Client: The target is a toxin from Clostridia, and its sequence may cover only one domain. The binder is an 87-residue minibinder.
Target sequence: MAWICDEDEVKDFLRRLHSILKSGDEKTTLVIVKENRPGDKTSKFMRQYNITSRIIYEELLKLDITNYSYTDYDDNPRYNGETVWIFGQIFEDIEVYIKLKIRDGRRTVVCLSFHEAEYDLDYPYL
Starting binder: SLRRFKRRLARAYRRFRRALDAAVEQGESPAAAERLFERFRERIESLRGPGLSSRERRFALRIGRALERYFRRRFGEDSGERRFPPQ

The two are predicted to dock like this:
Amino acid sequence: MAWICDEDEVKDFLRRLHSILKSGDEKTTLVIVKENRPGDKTSKFMRQYNITSRIIYEELLKLDITNYSYTDYDDNPRYNGETVWIFGQIFEDIEVYIKLKIRDGRRTVVCLSFHEAEYDLDYPYL
Amino acid sequence: SLRRFKRRLARAYRRFRRALDAAVEQGESPAAAERLFERFRERIESLRGPGLSSRERRFALRIGRALERYFRRRFGEDSGERRFPPQ
């Protein structure tokens, strides 16, 4: 069940997110999850728009509180109970659905989704 | 500056939300709500001005989408109770 974190919680997440990304580069700090199945939306979107890991890395560094949409639990049964953070951004005139989490012990950002939003996003702190 | 541009647009959008919320509480007609929506859409367009940077343009587009979505949720026939559909 999704919820909206308060503003300070989102700012803390963003501060930590940016700190990790700035500690290295896209190769050392960013993991992009590509599902091993047909129709993986992130892989398809990246191919369709020639999006590289470097482009995603740069877009994540541009995120601020106004891009925040909501927080949810990871729906992967292996990681049920872990929190994920959903953001939105315009890329090439497309609203992009961005799902992120931070791996505490590995100081990495995991991008679980980066693809066209199928449903319009709410932005509670816009 | 980008910060100042964002502040101006966001302020207009928040004014729209407050005005629309008030219209809902007062039971105003869909036509009155549509006129309110169009007025604020025009206000936001006028605040954009010419010569926007890429980051300003992207923010303005997000504001426009947010305006439309809020209007649909408060005055549209939104039968869905899901605020956060899985994507």
Where does the binder sit, and what kind of evidence do we have?

Consultant: All of it is computational: the structures are modelled, and every verdict on binding comes from calculation, not from the bench. In the model, the binder's helix 3 lies along a target surface with greasy spots (Ile90, Leu126, Tyr123) among many acids (Asp93, Glu95, Asp120, Asp122). Helix 1 adds a few contacts, and the C-terminal tail reaches Tyr70, Tyr97 and Tyr119. The starting binder is the first template.

Client: In helix 3, Phe59 packs against target Leu126. Arg62 hydrogen-bonds to Thr66, including its backbone, and lies against Asn67, Ile90 and Tyr123. Should the F59A, R62N design be considered a downgrade from the template?

Consultant: Yes, a large predicted downgrade, so the template stays. The model no longer settles on a trustworthy pose, so new contacts can't be read. Both replacements are smaller, which probably costs contact surface, but the two effects aren't separated.

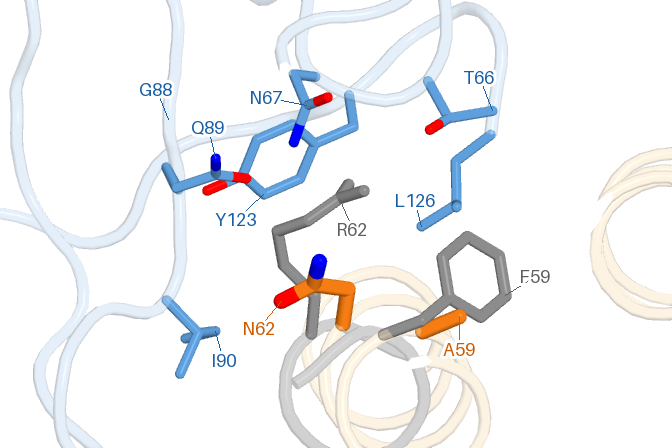
Close-up of F59A and R62N, with the old side chains gray, the new ones orange and target residues including Thr66, Ile90, Tyr123 and Leu126 blue. Each close-up shows one of several predicted models, with close polar atoms joined by dashes; some don't hold up in repeat predictions, and the text doesn't count them.

Client: Ile63, also in helix 3, packs on Leu126, and Pro85 in the tail packs on Tyr119. What's the effect of I63Y plus P85Y on predicted binding?

Consultant: Negative, and strongly so. The template is unchanged, and no dependable pose shows where the tyrosines would go. Both are bulkier than the residues they replace, so crowding is a plausible cause.

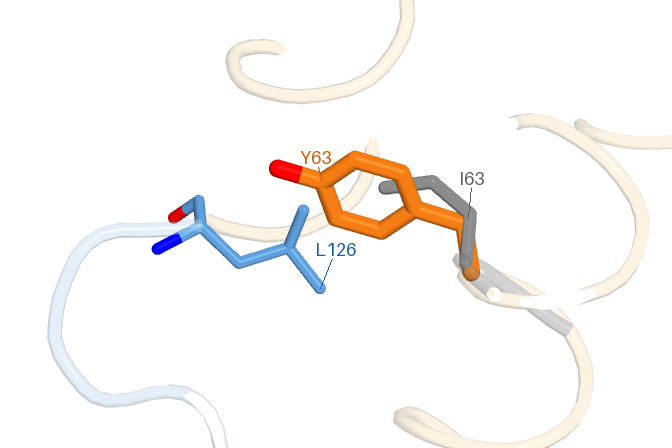
Close-up of I63Y, laid onto the earlier design's pose, with target Leu126.

Client: Next is R62Y with R69E. Arg62 has the contacts already described. Arg69, further along helix 3, forms a salt bridge with Asp122, hydrogen-bonds to the backbone of Asp120 and packs on Asp120, Leu121 and Asp122. How does the pair affect the binder's affinity for the target?

Consultant: Affinity is predicted to fall sharply, and the template stands. The modelled complex is too uncertain to give new contacts. Glu69 would put a negative charge beside Asp120 and Asp122, so repulsion is a likely contributor, though Tyr62 may share the blame.

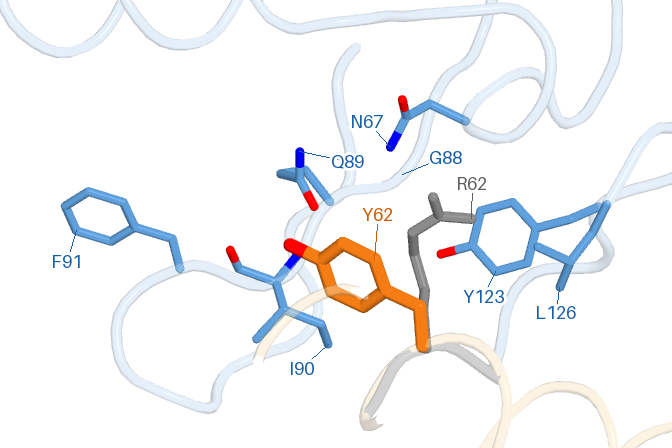
Close-up of R62Y, laid onto the earlier design's pose, with target residues including Ile90, Tyr123 and Leu126.

Client: Y13G and R73K: keep or toss, binding-wise? Tyr13 in helix 1 packs on Leu126, and Arg73 in helix 3 forms a salt bridge with Asp122.

Consultant: Toss; predicted binding is far worse, and the template remains. No pose is reliable enough to interpret. Lysine keeps the positive charge at 73, while glycine has no side chain to cover Leu126, so Y13G is the likelier culprit. That is inference, since the two were changed together.

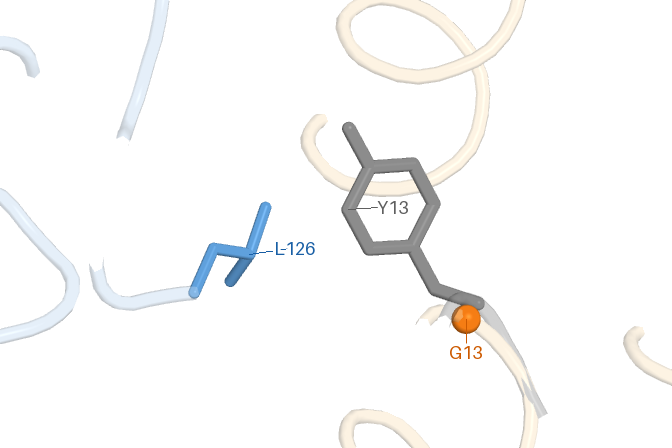
Close-up of Y13G, laid onto the earlier design's pose, with target Leu126.

Client: Now Q26R, S46A and R83P. Gln26 in helix 1 and Ser46 in helix 2 have no steady contact with the target, while Arg83 in the tail forms a salt bridge with Asp122. Is this design a downgrade from the template?

Consultant: Yes, a large one by prediction, and none of the three is carried forward. The pose is again unreliable. The Asp122 salt bridge is the only visible contact at stake, and the contacts don't explain so large a drop.

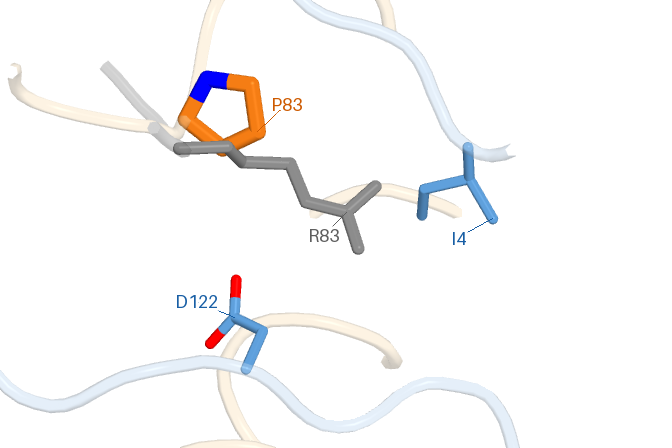
Close-up of R83P, with target residues Ile4 and Asp122.

Client: What's the effect of R62N with P85F on predicted binding? Arg62 still bonds to Thr66 and covers Ile90 and Tyr123, and Pro85 still packs on Tyr119.

Consultant: Negative, by a wide margin; the template doesn't change. The model offers no firm placement for either new residue. Asparagine is probably too short to replace arginine's reach, but Phe85 could also contribute.

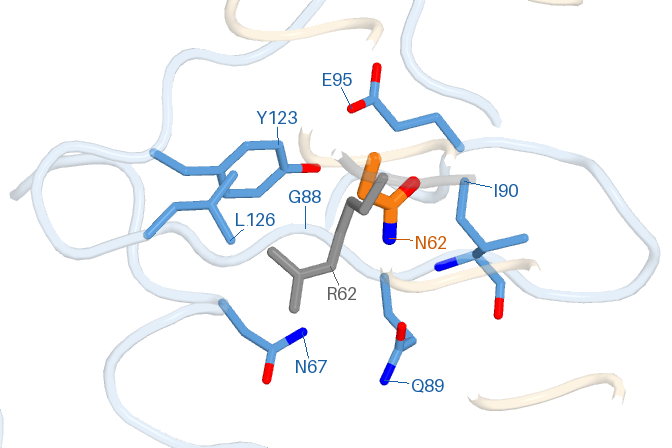
Close-up of R62N, laid onto the earlier design's pose, with target residues including Asn67, Ile90, Tyr123 and Leu126.

Client: R62L with R83P puts a greasy residue at 62, in place of the arginine near Thr66, Ile90 and Tyr123, and removes Arg83's salt bridge with Asp122. How does affinity respond?

Consultant: Affinity is predicted to increase, and both mutations enter the template. Leu62 packs on Tyr123 and Leu126, while Pro83 only grazes Asp122. Arg65 gains a hydrogen bond to Asp93's backbone. Arg69 now bonds to Leu121's backbone instead of Asp120's and no longer packs on Asp122. A nonpolar side chain plausibly suits Tyr123 and Leu126, though the pair isn't separated.

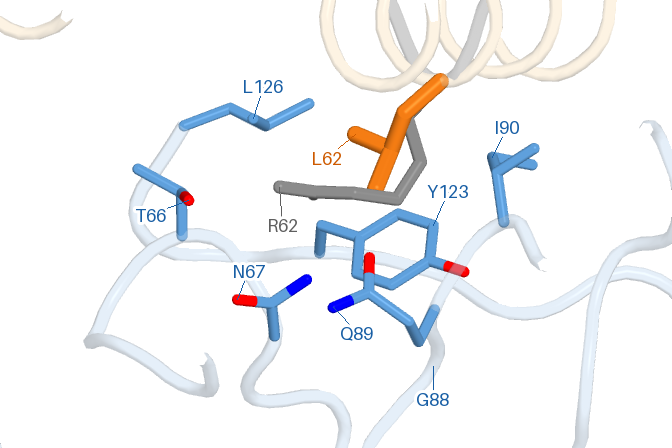
Close-up of R62L, with target residues including Thr66, Ile90, Tyr123 and Leu126.

Client: F84L and Q87L: keep or toss? In the tail, Phe84 packs on Ala2, Ile4 and Tyr70. Gln87 hydrogen-bonds through its own backbone to Lys41 and through its side chain to the backbone of Glu118 and Tyr119, and it packs on Tyr97, Ala117, Glu118 and Tyr119.

Consultant: Toss; predicted binding is much worse, and the template holds. No pose can be trusted here. Leucine's side chain can't hydrogen-bond as glutamine's does, which may explain part of the loss, but F84L came along too.

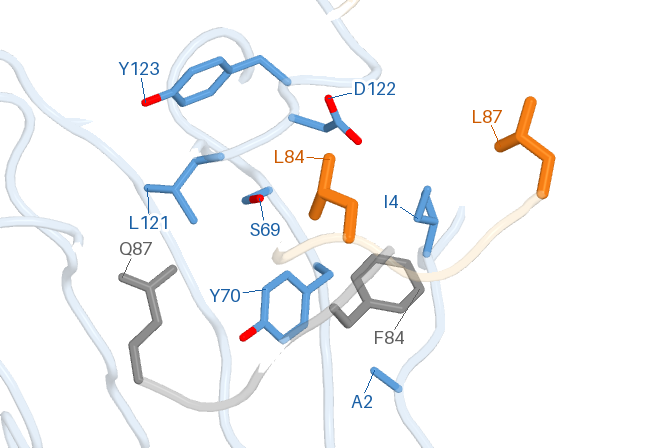
Close-up of F84L and Q87L, laid onto the earlier design's pose, with target residues including Ala2, Ile4, Tyr70 and Leu121.

Client: In the current template, Arg69 forms salt bridges with Glu95 and Asp120, packs on Asp120 and Leu121, and bonds to Leu121's backbone. Pro86 merely brushes Tyr119. Is R69F with P86R a downgrade?

Consultant: No, essentially a lateral move by prediction, and neither mutation is adopted. Phe69 packs on Asp120, Leu121 and Asp122, and Arg86 forms a salt bridge with Asp72. Pro85's backbone now bonds to Tyr70, and Leu62 shifts from Leu126 to Ile90. Arg65's bond to Asp93's backbone and Arg73's salt bridge with Asp122 disappear. Gains and losses may simply offset.

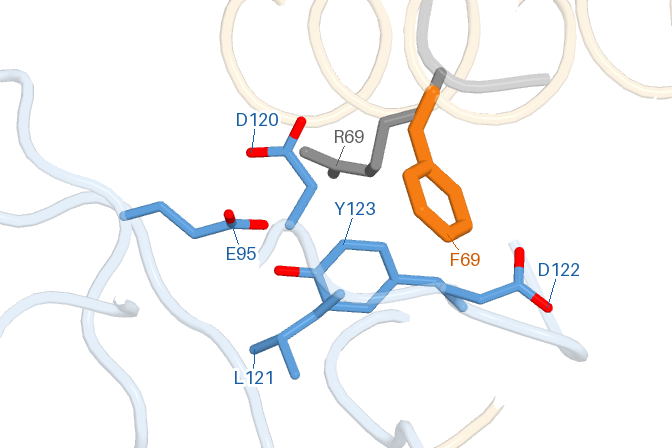
Close-up of R69F, with target residues Glu95, Asp120, Leu121, Asp122 and Tyr123.

Client: Take the same R69F and P86R, but add I63V. Ile63 packs on Leu126, and the other two residues have the template contacts just given. What's the effect?

Consultant: Positive, by prediction; all three mutations join the template. Val63 still packs on Leu126, Phe69 and Arg86 make the contacts seen in the previous design, and Arg73 keeps its salt bridge with Asp122. Valine is the only difference between the two designs, so it appears to help in this setting, but its own contact doesn't show why.

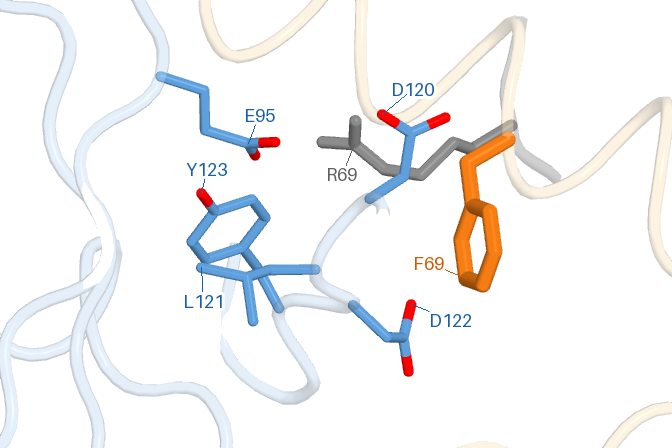
Close-up of R69F in the design that also carries I63V and P86R, with target residues Glu95, Asp120, Leu121, Asp122 and Tyr123.

Client: Evaluate R65Y with A66F. In helix 3, Arg65 packs on Glu95, and small Ala66 just skims Tyr123 and Leu126.

Consultant: Affinity is predicted to drop heavily, so the template is kept. The new side chains have no dependable placement. Phenylalanine is far larger than alanine and may not fit at 66, though losing Arg65's charge could matter as well.

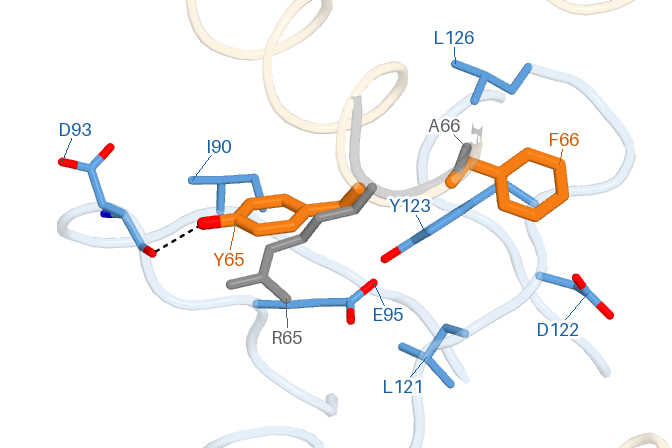
Close-up of R65Y and A66F, with target residues including Ile90, Glu95, Tyr123 and Leu126.

Client: F59A and R72M: keep or toss? Phe59 now packs on Thr66 as well as Leu126, and Arg72 in helix 3 forms a salt bridge with Asp120.

Consultant: Toss; predicted binding is far worse, and the template stays. Neither Ala59 nor Met72 keeps a steady target contact, and Arg14 in helix 1 loses its hydrogen bond to Leu126's backbone. Alanine is probably too small to replace phenylalanine, and methionine has no charge to offer Asp120; the shares are unknown.

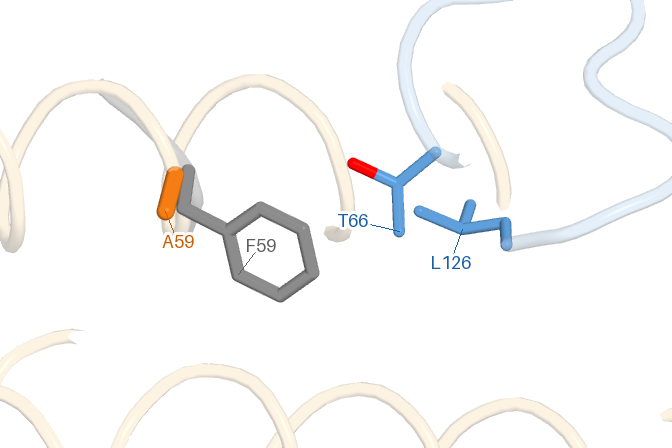
Close-up of F59A, with target residues Thr66 and Leu126.

Client: In helix 3, Arg58 forms a salt bridge with Glu59, packs on Ile90 and bonds to its backbone, despite sitting near the like-charged Lys62. Leu61 packs on Ile90 and Asp93. Is R58K with L61Y a downgrade?

Consultant: Yes, a large predicted downgrade, and the template is unchanged. The pose is too doubtful to list contacts. Lysine preserves the charge at 58, so tyrosine's extra bulk at 61 is a reasonable suspect, but nothing isolates it.

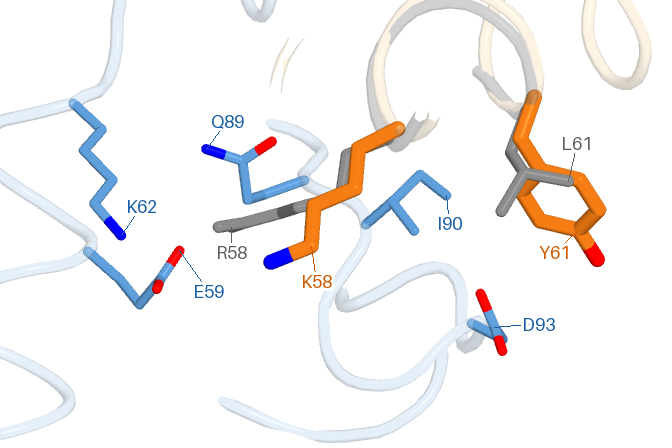
Close-up of R58K and L61Y, with target residues Glu59, Lys62, Gln89, Ile90 and Asp93.

Client: What does R55D with L61I do? Arg55, early in helix 3, just grazes Lys62, and Leu61 packs on Ile90 and Asp93.

Consultant: Positive, by prediction, and both mutations are carried forward. Asp55 forms a salt bridge with Lys62, and Ile61 keeps Ile90 but drops Asp93. Replacing a like charge with an opposite one beside Lys62 is the likely benefit.

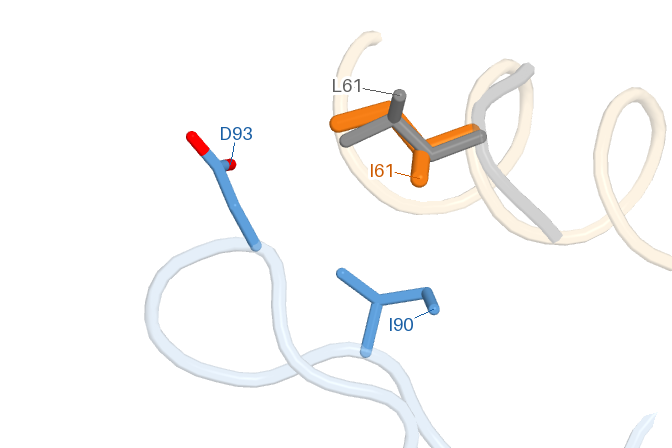
Close-up of L61I, with target residues Ile90 and Asp93.

Client: Evaluate F69R with F84R. Phe69 packs on Asp120, Leu121 and Asp122, and Phe84 packs on Ala2, Ile4 and Tyr70.

Consultant: No discernible effect on predicted affinity, so the template stays as it is. Arg69 regains salt bridges with Glu95 and Asp120 and a bond to Leu121's backbone, while Arg84 only skims Ala2 and Asp122. Elsewhere, Leu62 and Arg65 gain contacts, but Arg14, Arg17 and Val63 lose theirs. New charge pairing may be making up for lost packing.

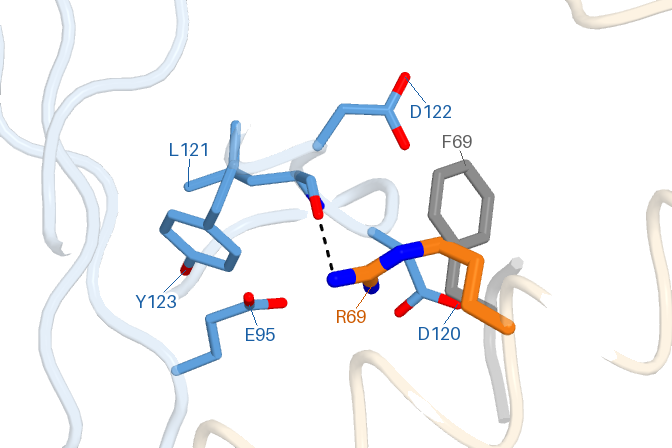
Close-up of F69R, with target residues Glu95, Asp120, Leu121, Asp122 and Tyr123.

Client: I61L and R82D: keep or toss? Ile61 packs on Ile90, and Arg82 in the tail has no steady target contact.

Consultant: Either; predicted binding is essentially unaffected, and the template isn't changed. Leu61 still packs on Ile90, and Asp82 stays clear of the target. Leucine and isoleucine are similar in size and greasiness, which fits. It also hints that R55D mattered more than L61I earlier, although R82D clouds that comparison.

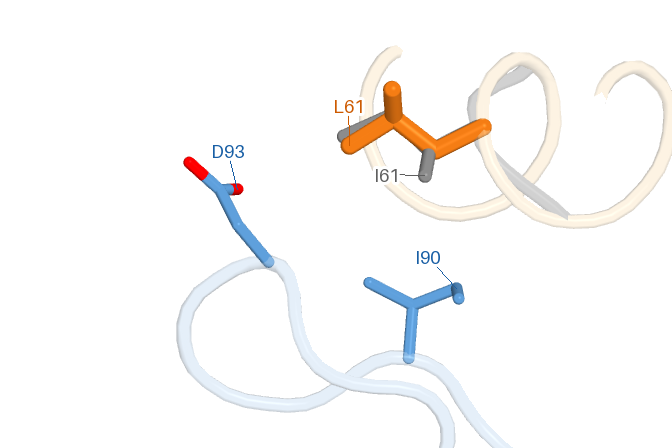
Close-up of I61L, with target residues Ile90 and Asp93.

Client: Which design is best overall?

Consultant: The template that gained R55D and L61I. It also carries R62L, I63V, R69F, R83P and P86R, and it is predicted to bind far better than the starting binder.
Best design: SLRRFKRRLARAYRRFRRALDAAVEQGESPAAAERLFERFRERIESLRGPGLSSDERRFAILVGRALEFYFRRRFGEDSGERPFPRQ

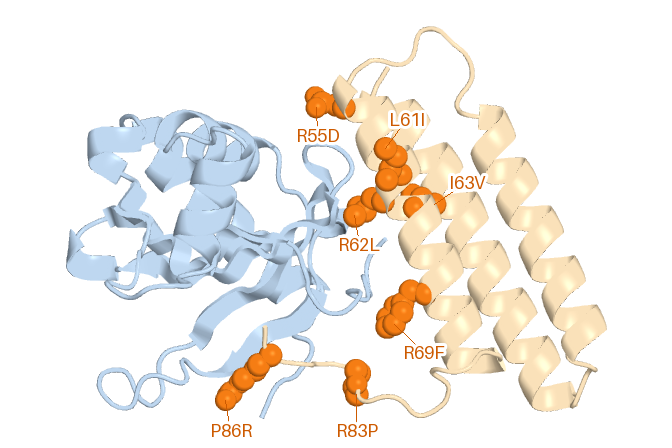
The whole final complex, with the target pale blue, the binder pale orange and side chains that differ from the start shown as orange spheres.

Client: What does this target want from a binder?

Consultant: The predictions favor a helix 3 that is greasy where it meets Ile90, Tyr123 and Leu126. Keep Phe59, since both designs with alanine there do badly, each alongside another change. Use leucine at 62, valine at 63, and leucine or isoleucine at 61. Asparagine or tyrosine at 62, and tyrosine at 61 or 63, appear only in designs that fare poorly. Keep Tyr13 over Leu126 too.

Around that core, match charges. Arginines at 57, 58, 65, 72 and 73 face target acids, and Asp55 suits Lys62. Position 69 accepts phenylalanine or arginine, but glutamate there looks risky among the acids.

In the tail, retain Pro85 and Gln87, and use Arg86 to meet Asp72. Phe84 seems more negotiable. Avoid added bulk at 66. Most of these mutations were tested in combination, so treat the advice for any single position as provisional until it is tested alone, and binding itself as unknown until it is measured.